# Mutating an antibody Fv against a bacterial TIGR02647 family protein

The surface this antibody Fv covered on its target, a bacterial TIGR02647 family protein, was largely charged. It comprised a helix bearing two glutamates and a lysine, the loop that follows it, and an arginine on the next helix.

Target sequence: MHLDPELIEELSLLRRISLNLTDEGIDLSSIGDPAMIAAAERLCEKGIISRPDGGQLTDRGREAVEHMKRLFNELSTPLEPI

Starting Fv: VH: EVQLQQSGPELVKPGASVKMSCKASGYTFTTYMMHWVKQKPGQGLEWIGYIEPYNGEAKYNEKFKGKATLTSDKSSSTAYMELSSLTSEDSAVYYCARGKSLAYWGQGTLVTVSA VL: DIVMTQSPATLSVTPGDRVSLSCRASQSVSSMLHWYRQKSHESPRLLIKYATRLVSGIPSRFSGSGSGSDFTLSINSVEPEDVGVYYCQNSYEDPPTFGSGTKLEIK

Structure prediction before any mutation:
């Protein structure tokens, strides 16, 4: 039960995704940071997003975003755009 | 290290059912979908479906609806596939594989349907 | 369903040759294309994920290129251990589908 660096990266990316969602989905194709590119792949492998360069939040992904938003609001940390 | 250990070979008669297992280790079982793939002898690969261990929901290739049933057991970190109403067309190796890109594969379970 | 077409069906080569294997999708799959090698009597092994990403532990002589509907797996200098059947697979939509494979043989 540790907050490893990869989990922190995934949370950071998911937070940015939640702030930049549109009806057209997610666009991560402009990310240049290798760590964030790898984090996007891990979110895709976990079934949170449909593609590592974008796509859609899955049902599991929408649930994860809702849990994350509740946690961050209780900690008084605002979500930041990507 | 991620490992997927599948149950041993099955020799079964037409019309019977068989249930095989895929035991996962080296990662948190509920965080990834588990896919199943069929390969007939000397032939290519065919996707059967996946199970979401998190919620127990499965999704199937239309060709395998009614043939395959996917389940999982969180407490044992094991995914299961049951094949029903077996025919000779079901004789194949069946693989479990983890993740969207299928990065980790089990060793396969050989099913032989023989009259 | 998305049809994945691989060519050639069989490729016979000499060690040291540079080879390219083709995979064509019946519609765009963006970069959701993966390459596997299956050696005789073994499980498939992921070589390239998401069209171009070399998997950790796979030799650097393997590379992938393409996006959309045309994809290529390249082996810069074939080694005897590379014998096997190579499959491409789309994960763009369900059902994910595999190509029929390219068998790589040593002359």
């Amino acid at each position: 039960m540790h907050l490893d660096p990869e989990l922190i990266e995934e949370l950071s990316l998911l937070r940015r995704i939640s702030l930049n969602l549109t009806d057209e989905g997610i666009d991560l194709s402009s990310i240049g940071d290798p760590a964030m590119i790898a984090a996007a792949e891990r979110l895709c492998e976990k079934g949170i997003i449909s593609r590592p360069d974008g796509g859609q939040l899955t049902d599991r992904g929408r649930e994860a975003v809702e849990h994350m938003k509740r946690l961050f609001n209780e900690l008084s940390t605002p979500l930041e755009p990507i | 290290e991620v490992q997927l250990q599948q149950s041993g070979p099955e020799l079964v008669k037409p019309g019977a059912s068989v249930k095989m297992s895929c035991k996962a280790s080296g990662y948190t079982f509920t965080t990834y979908m588990m896919h199943w793939v069929k390969q007939k002898p000397g032939q290519g690969l065919e996707w059967i479906g996946y199970i979401e261990p998190y919620n127990g929901e499965a999704k199937y290739n239309e060709k395998f609806k009614g043939k395959a049933t996917l389940t999982s057991d969180k407490s044992s970190s094991t995914a299961y596939m049951e094949l029903s109403s077996l025919t000779s067309e079901d004789s194949a190796v069946y693989y479990c594989a983890r993740g969207k890109s299928l990065a980790y594969w089990g060793q396969g379970t050989l099913v032989t349907v023989s009259a | 369903d998305i049809v994945m077409t691989q060519s050639p069906a069989t490729l016979s080569v000499t060690p040291g040759d540079r080879v390219s294997l083709s995979c064509r999708a019946s519609q765009s799959v963006s970069s959701m294309l993966h390459w596997y090698r299956q050696k005789s009597h073994e499980s498939p092994r992921l070589l390239i994920k998401y069209a171009t990403r070399l998997v950790s532990g796979i030799p650097s002589r393997f590379s992938g290129s393409g996006s959309g509907s045309d994809f290529t797996l390249s082996i810069n200098s074939v080694e005897p251990e590379d014998v096997g059947v190579y499959y491409c697979q789309n994960s763009y939509e369900d059902p994910p589908t595999f190509g029929s494979g390219t068998k790589l043989e040593i002359k």

Every structure and binding outcome here was predicted by computation, and none was measured. Residues are numbered sequentially along each chain. Each variant was made from the best design so far, called the parent, and compared with it.

## 1. Heavy-chain Tyr32→Leu

Heavy-chain Tyr32, in CDR-H1, lay against target Glu45 and Lys46 at the end of the helix. With leucine there, computed binding fell sharply. The variant could not be placed reliably on the target, which suggested that a short, branched side chain could not replace the broad face of the ring.

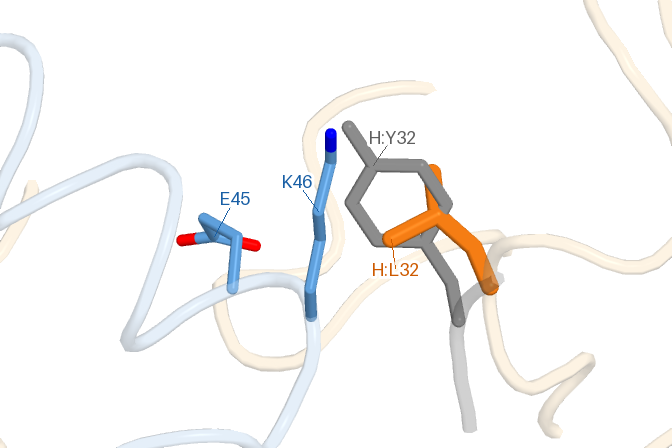
Heavy-chain Tyr32→Leu beside target Glu45 and Lys46, with the old side chain in gray, the new one in orange and target residues in blue. Only one of the repeated predictions is pictured each time, with dashes for its possible hydrogen bonds; the text follows the consensus of the predictions, so the two can differ.

## 2. Heavy-chain Lys100→Met

In CDR-H3, heavy-chain Lys100 rested on target Cys44 and Glu45 and made a backbone hydrogen bond to the glutamate. The methionine variant came out far behind in the prediction, and no dependable binding geometry emerged. Methionine has much of lysine's reach, so the missing positive charge near an acidic helix was a plausible cause.

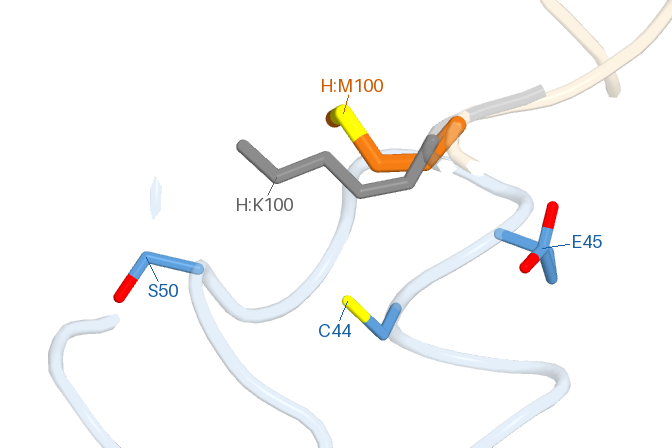
Heavy-chain Lys100→Met with target Cys44, Glu45 and Ser50.

## 3. Heavy-chain Ser101→Leu

The next CDR-H3 residue, heavy-chain Ser101, hydrogen-bonded to target Glu45 through both backbone and side chain. Leucine was expected to make a much weaker binder. The model found no convincing complex, probably because a hydroxyl suited to a carboxylate had given way to hydrophobic bulk.

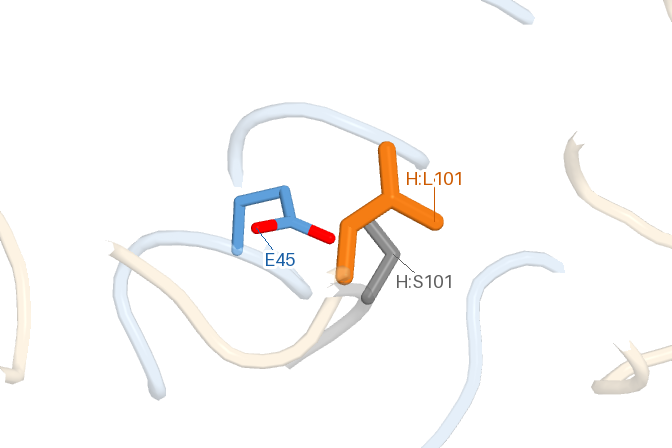
Heavy-chain Ser101→Leu next to target Glu45.

## 4. Light-chain Arg53→His and Tyr92→Thr

Light-chain Arg53, in CDR-L2, formed a salt bridge with target Glu41, while light-chain Tyr92, in CDR-L3, leaned on target Arg51. The double mutation left computed binding about level, and the parent stayed. The histidine still lay against target Glu41 and hydrogen-bonded to it, whereas the threonine had no consistent partner. Neither original side chain seemed indispensable, although opposing effects could have cancelled.

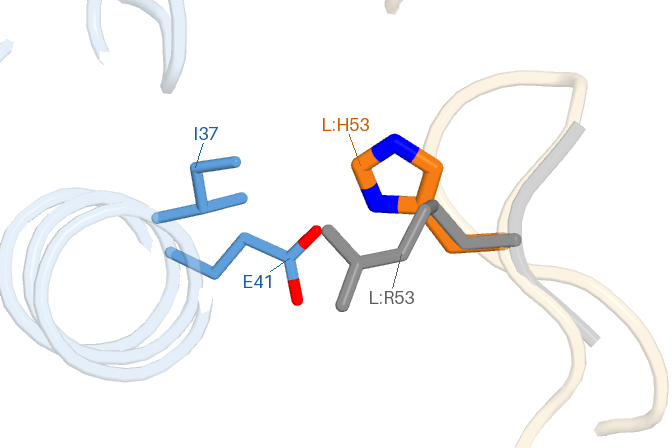
Light-chain Arg53→His with target Ile37 and Glu41.

## 5. Light-chain Tyr50→Ile

Light-chain Tyr50, in CDR-L2, spanned target Glu41, Cys44, Glu45 and Pro52, and hydrogen-bonded to Glu45. The isoleucine variant was far inferior by the score. Its position on the target was uncertain, presumably because isoleucine could supply neither the flat ring nor the hydroxyl.

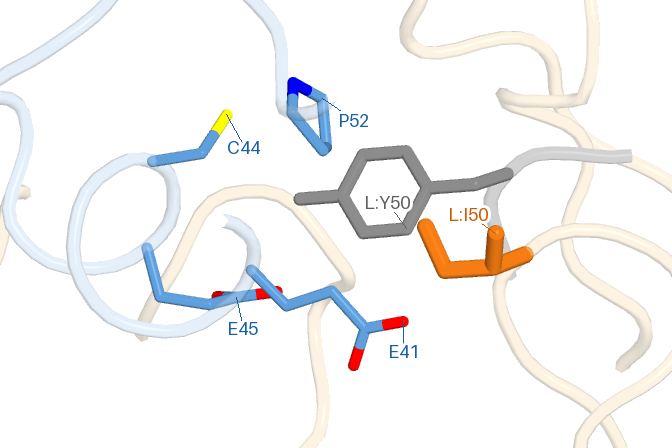
Light-chain Tyr50→Ile among target Glu41, Cys44, Glu45 and Pro52.

## 6. Heavy-chain Tyr32→Glu

Glutamate replaced the CDR-H1 ring that covered target Glu45 and Lys46. Computed binding went down steeply, and the complex was no longer well defined. Repulsion from target Glu45 may have contributed, but neutral leucine had also fared badly, making loss of the tyrosine the simpler explanation.

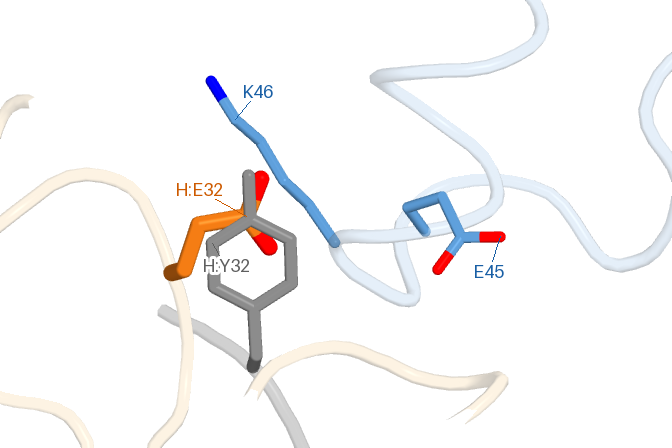
Heavy-chain Tyr32→Glu beside target Glu45 and Lys46.

## 7. Light-chain Met32→Trp

Light-chain Met32, in CDR-L1, sat against Arg51 and Pro52 of the target loop. Tryptophan put the variant far behind the parent in the prediction. There was no trustworthy arrangement to inspect, but a rigid indole may have been too large for a space that flexible methionine could fit.

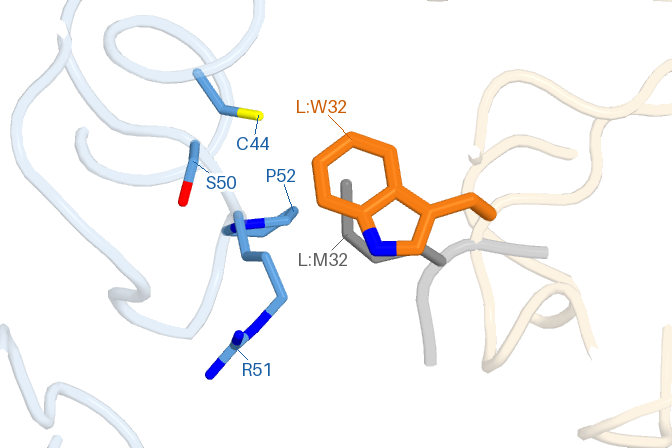
Light-chain Met32→Trp with target Cys44, Ser50, Arg51 and Pro52.

## 8. Light-chain Ser30→Gly and Tyr50→Lys

Light-chain Ser30, in CDR-L1, only grazed target Arg51 and Asp53, while light-chain Tyr50 lay across the helix and target Pro52. The pair of mutations was expected to give a far weaker binder. No settled complex was predicted, despite the target glutamates available to the lysine. Given the isoleucine result, losing the tyrosine was the likely cause, though the glycine was not tested alone.

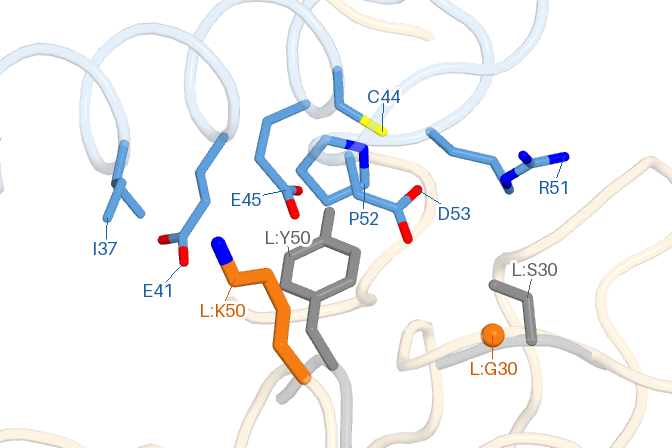
Light-chain Tyr50→Lys and Ser30→Gly, overlaid on the parent's pose, near target Glu41, Glu45, Arg51 and Asp53.

## 9. Heavy-chain Tyr32→Glu and Ser101→Pro

Both original residues met target Glu45, the tyrosine by packing and the serine by hydrogen bonds. By the score this variant was greatly inferior, and the model could not position it with confidence. The glutamate had done severe damage alone, so the proline's share was unknown, although proline lacks both the hydroxyl and the backbone NH of serine.

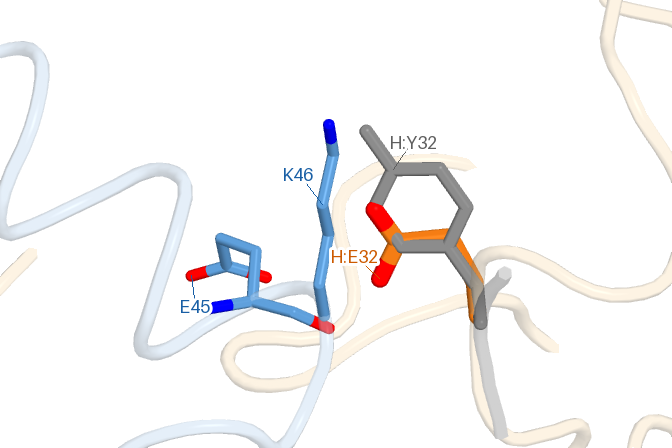
Heavy-chain Tyr32→Glu, overlaid on the parent's pose, with target Glu45 and Lys46.

## 10. Light-chain Ser30→His

Histidine replaced the CDR-L1 serine that skimmed target Arg51 and Asp53. Computed binding went up, and this variant became the parent. The histidine packed against target Arg51, and elsewhere heavy-chain Thr31 came to rest on target Lys46. The larger ring probably reached a surface that serine was too short to use.

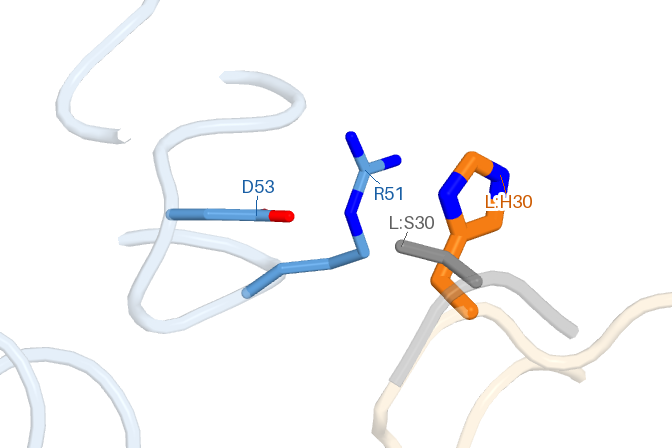
Light-chain Ser30→His beside target Arg51 and Asp53.

## 11. Heavy-chain Tyr54→Asp

In the new parent, heavy-chain Tyr54 of CDR-H2 made only glancing contact with target Arg60 and Glu63. The aspartate variant came out ahead in the prediction and was carried forward. Its carboxylate formed a salt bridge with target Arg60, so a matched charge apparently served better than a loosely placed ring. Heavy-chain Lys100 also gained a backbone-to-backbone hydrogen bond with target Glu45, while light-chain Lys49 lost its salt bridge to target Glu41.

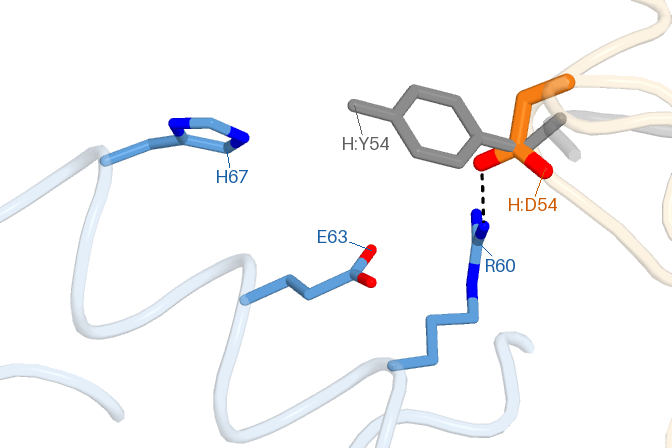
Heavy-chain Tyr54→Asp with target Arg60, Glu63 and His67.

## 12. Heavy-chain Lys100→Tyr

Heavy-chain Lys100 still lay on target Cys44 and Glu45, with its backbone bonded to the latter. Mutation to tyrosine lowered computed binding greatly. The tyrosine kept a backbone hydrogen bond to target Glu45 but packed against target Gly47 instead. Heavy-chain Thr31 left target Lys46, although light-chain Lys49 regained its salt bridge. Together with the methionine result, this pointed to a need for a slender, positively charged side chain.

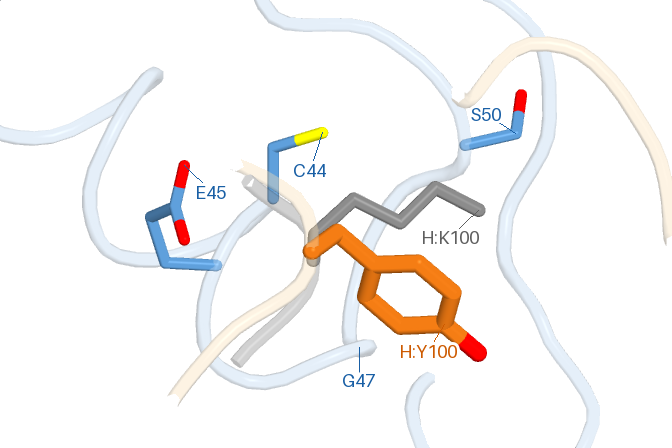
Heavy-chain Lys100→Tyr among target Cys44, Glu45, Gly47 and Ser50.

## 13. Light-chain Ser31→Asn and Tyr92→Asp

Light-chain Ser31, in CDR-L1, had no regular contact with the target, and light-chain Tyr92 lay against target Arg51. This variant was expected to be a stronger binder and became the parent. The asparagine just brushed target Arg51, Pro52 and Asp53, and the aspartate scarcely reached the same arginine. Such faint contacts did not explain the gain. An acid near the arginine may have helped, but neither mutation could be credited alone.

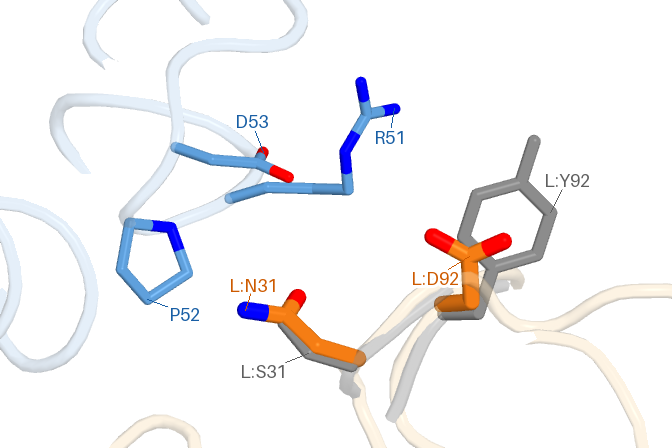
Light-chain Ser31→Asn and Tyr92→Asp with target Arg51, Pro52 and Asp53.

## 14. Light-chain Asn31→Lys

The newly introduced asparagine, on the fringe of target Arg51, Pro52 and Asp53, was changed to lysine. The prediction was essentially a tie, so the parent was kept. The lysine made no lasting contact, but light-chain His30 gained a hydrogen bond and light-chain Asp92 a salt bridge to target Arg51, and light-chain Met32 settled on target Pro52. These additions brought no net benefit, and the asparagine itself appeared dispensable.

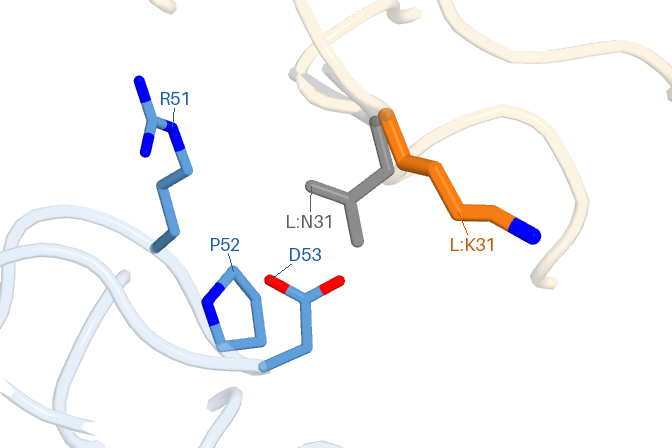
Light-chain Asn31→Lys near target Arg51, Pro52 and Asp53.

## 15. Light-chain Arg53→Tyr

Light-chain Arg53 both lay against target Glu41 and paired with its charge. The tyrosine variant was inferior by the score and was set aside. Its ring rested on target Ile37 instead, light-chain Lys49 packed against target Glu41, and heavy-chain Met33 lost contact with target Arg60. Since histidine had kept a hydrogen bond to that glutamate in a tolerated variant, a polar link seemed to matter more than arginine itself.

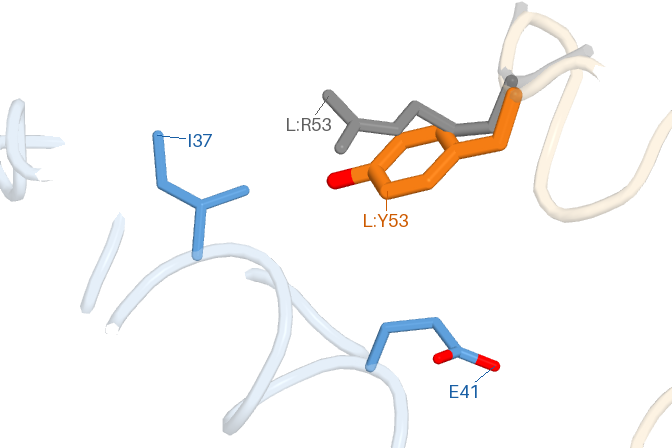
Light-chain Arg53→Tyr with target Ile37 and Glu41.

## 16. Heavy-chain Gly99→Gln and Ser101→Tyr

In CDR-H3, heavy-chain Gly99 lightly touched target Glu45, to which heavy-chain Ser101 was hydrogen-bonded. Enlarging both left the variant far behind in the prediction, without a credible docking. Crowding around the glutamate was a reasonable inference, consistent with the other variants lacking this serine, though the two effects could not be separated.

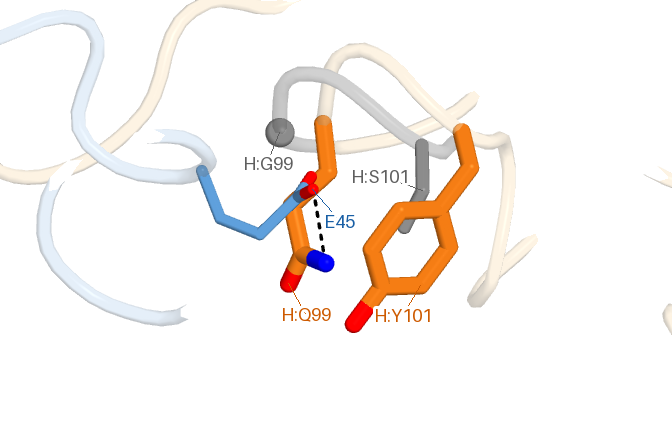
Heavy-chain Ser101→Tyr and Gly99→Gln beside target Glu45.

## The resulting design and what the target wants

The best design was variant 13, which carried heavy-chain Tyr54→Asp and light-chain Ser30→His, Ser31→Asn and Tyr92→Asp. It was expected to be a far stronger binder than the starting Fv.

Final Fv: VH: EVQLQQSGPELVKPGASVKMSCKASGYTFTTYMMHWVKQKPGQGLEWIGYIEPDNGEAKYNEKFKGKATLTSDKSSSTAYMELSSLTSEDSAVYYCARGKSLAYWGQGTLVTVSA VL: DIVMTQSPATLSVTPGDRVSLSCRASQSVHNMLHWYRQKSHESPRLLIKYATRLVSGIPSRFSGSGSGSDFTLSINSVEPEDVGVYYCQNSDEDPPTFGSGTKLEIK

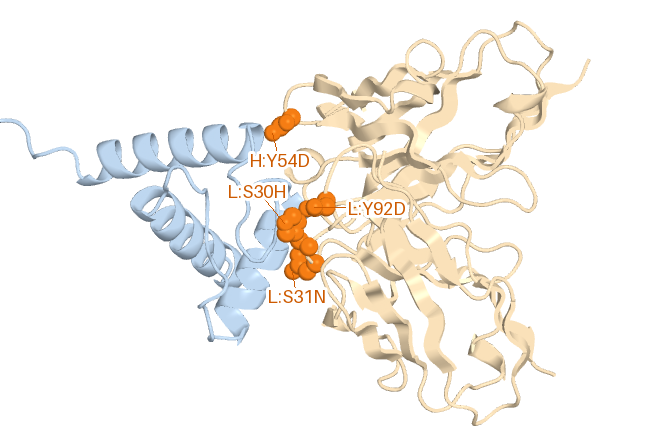
The whole final complex, with the target in pale blue, the binder in pale orange and side chains that differ from the start as orange spheres.

The predictions favored an intact core around target Glu45: tyrosines at heavy-chain 32 and light-chain 50, a long, positive lysine at heavy-chain 100, and a small hydrogen-bonding serine at heavy-chain 101. Beside that core, they preferred flexible methionine to tryptophan at light-chain 32. They also favored a polar partner for target Glu41 at light-chain 53, and in the final design light-chain Lys49 formed a salt bridge with that glutamate as well.

The predicted gains came near the target's arginines, with an acid at heavy-chain 54 for target Arg60, a histidine at light-chain 30 for target Arg51, and light-chain Asn31 and Asp92 together beside the same loop. The changes to avoid were removing the core rings, neutralizing the CDR-H3 lysine, adding bulk in CDR-H3 or at light-chain 32, and trading the polar bond to target Glu41 for hydrophobic packing.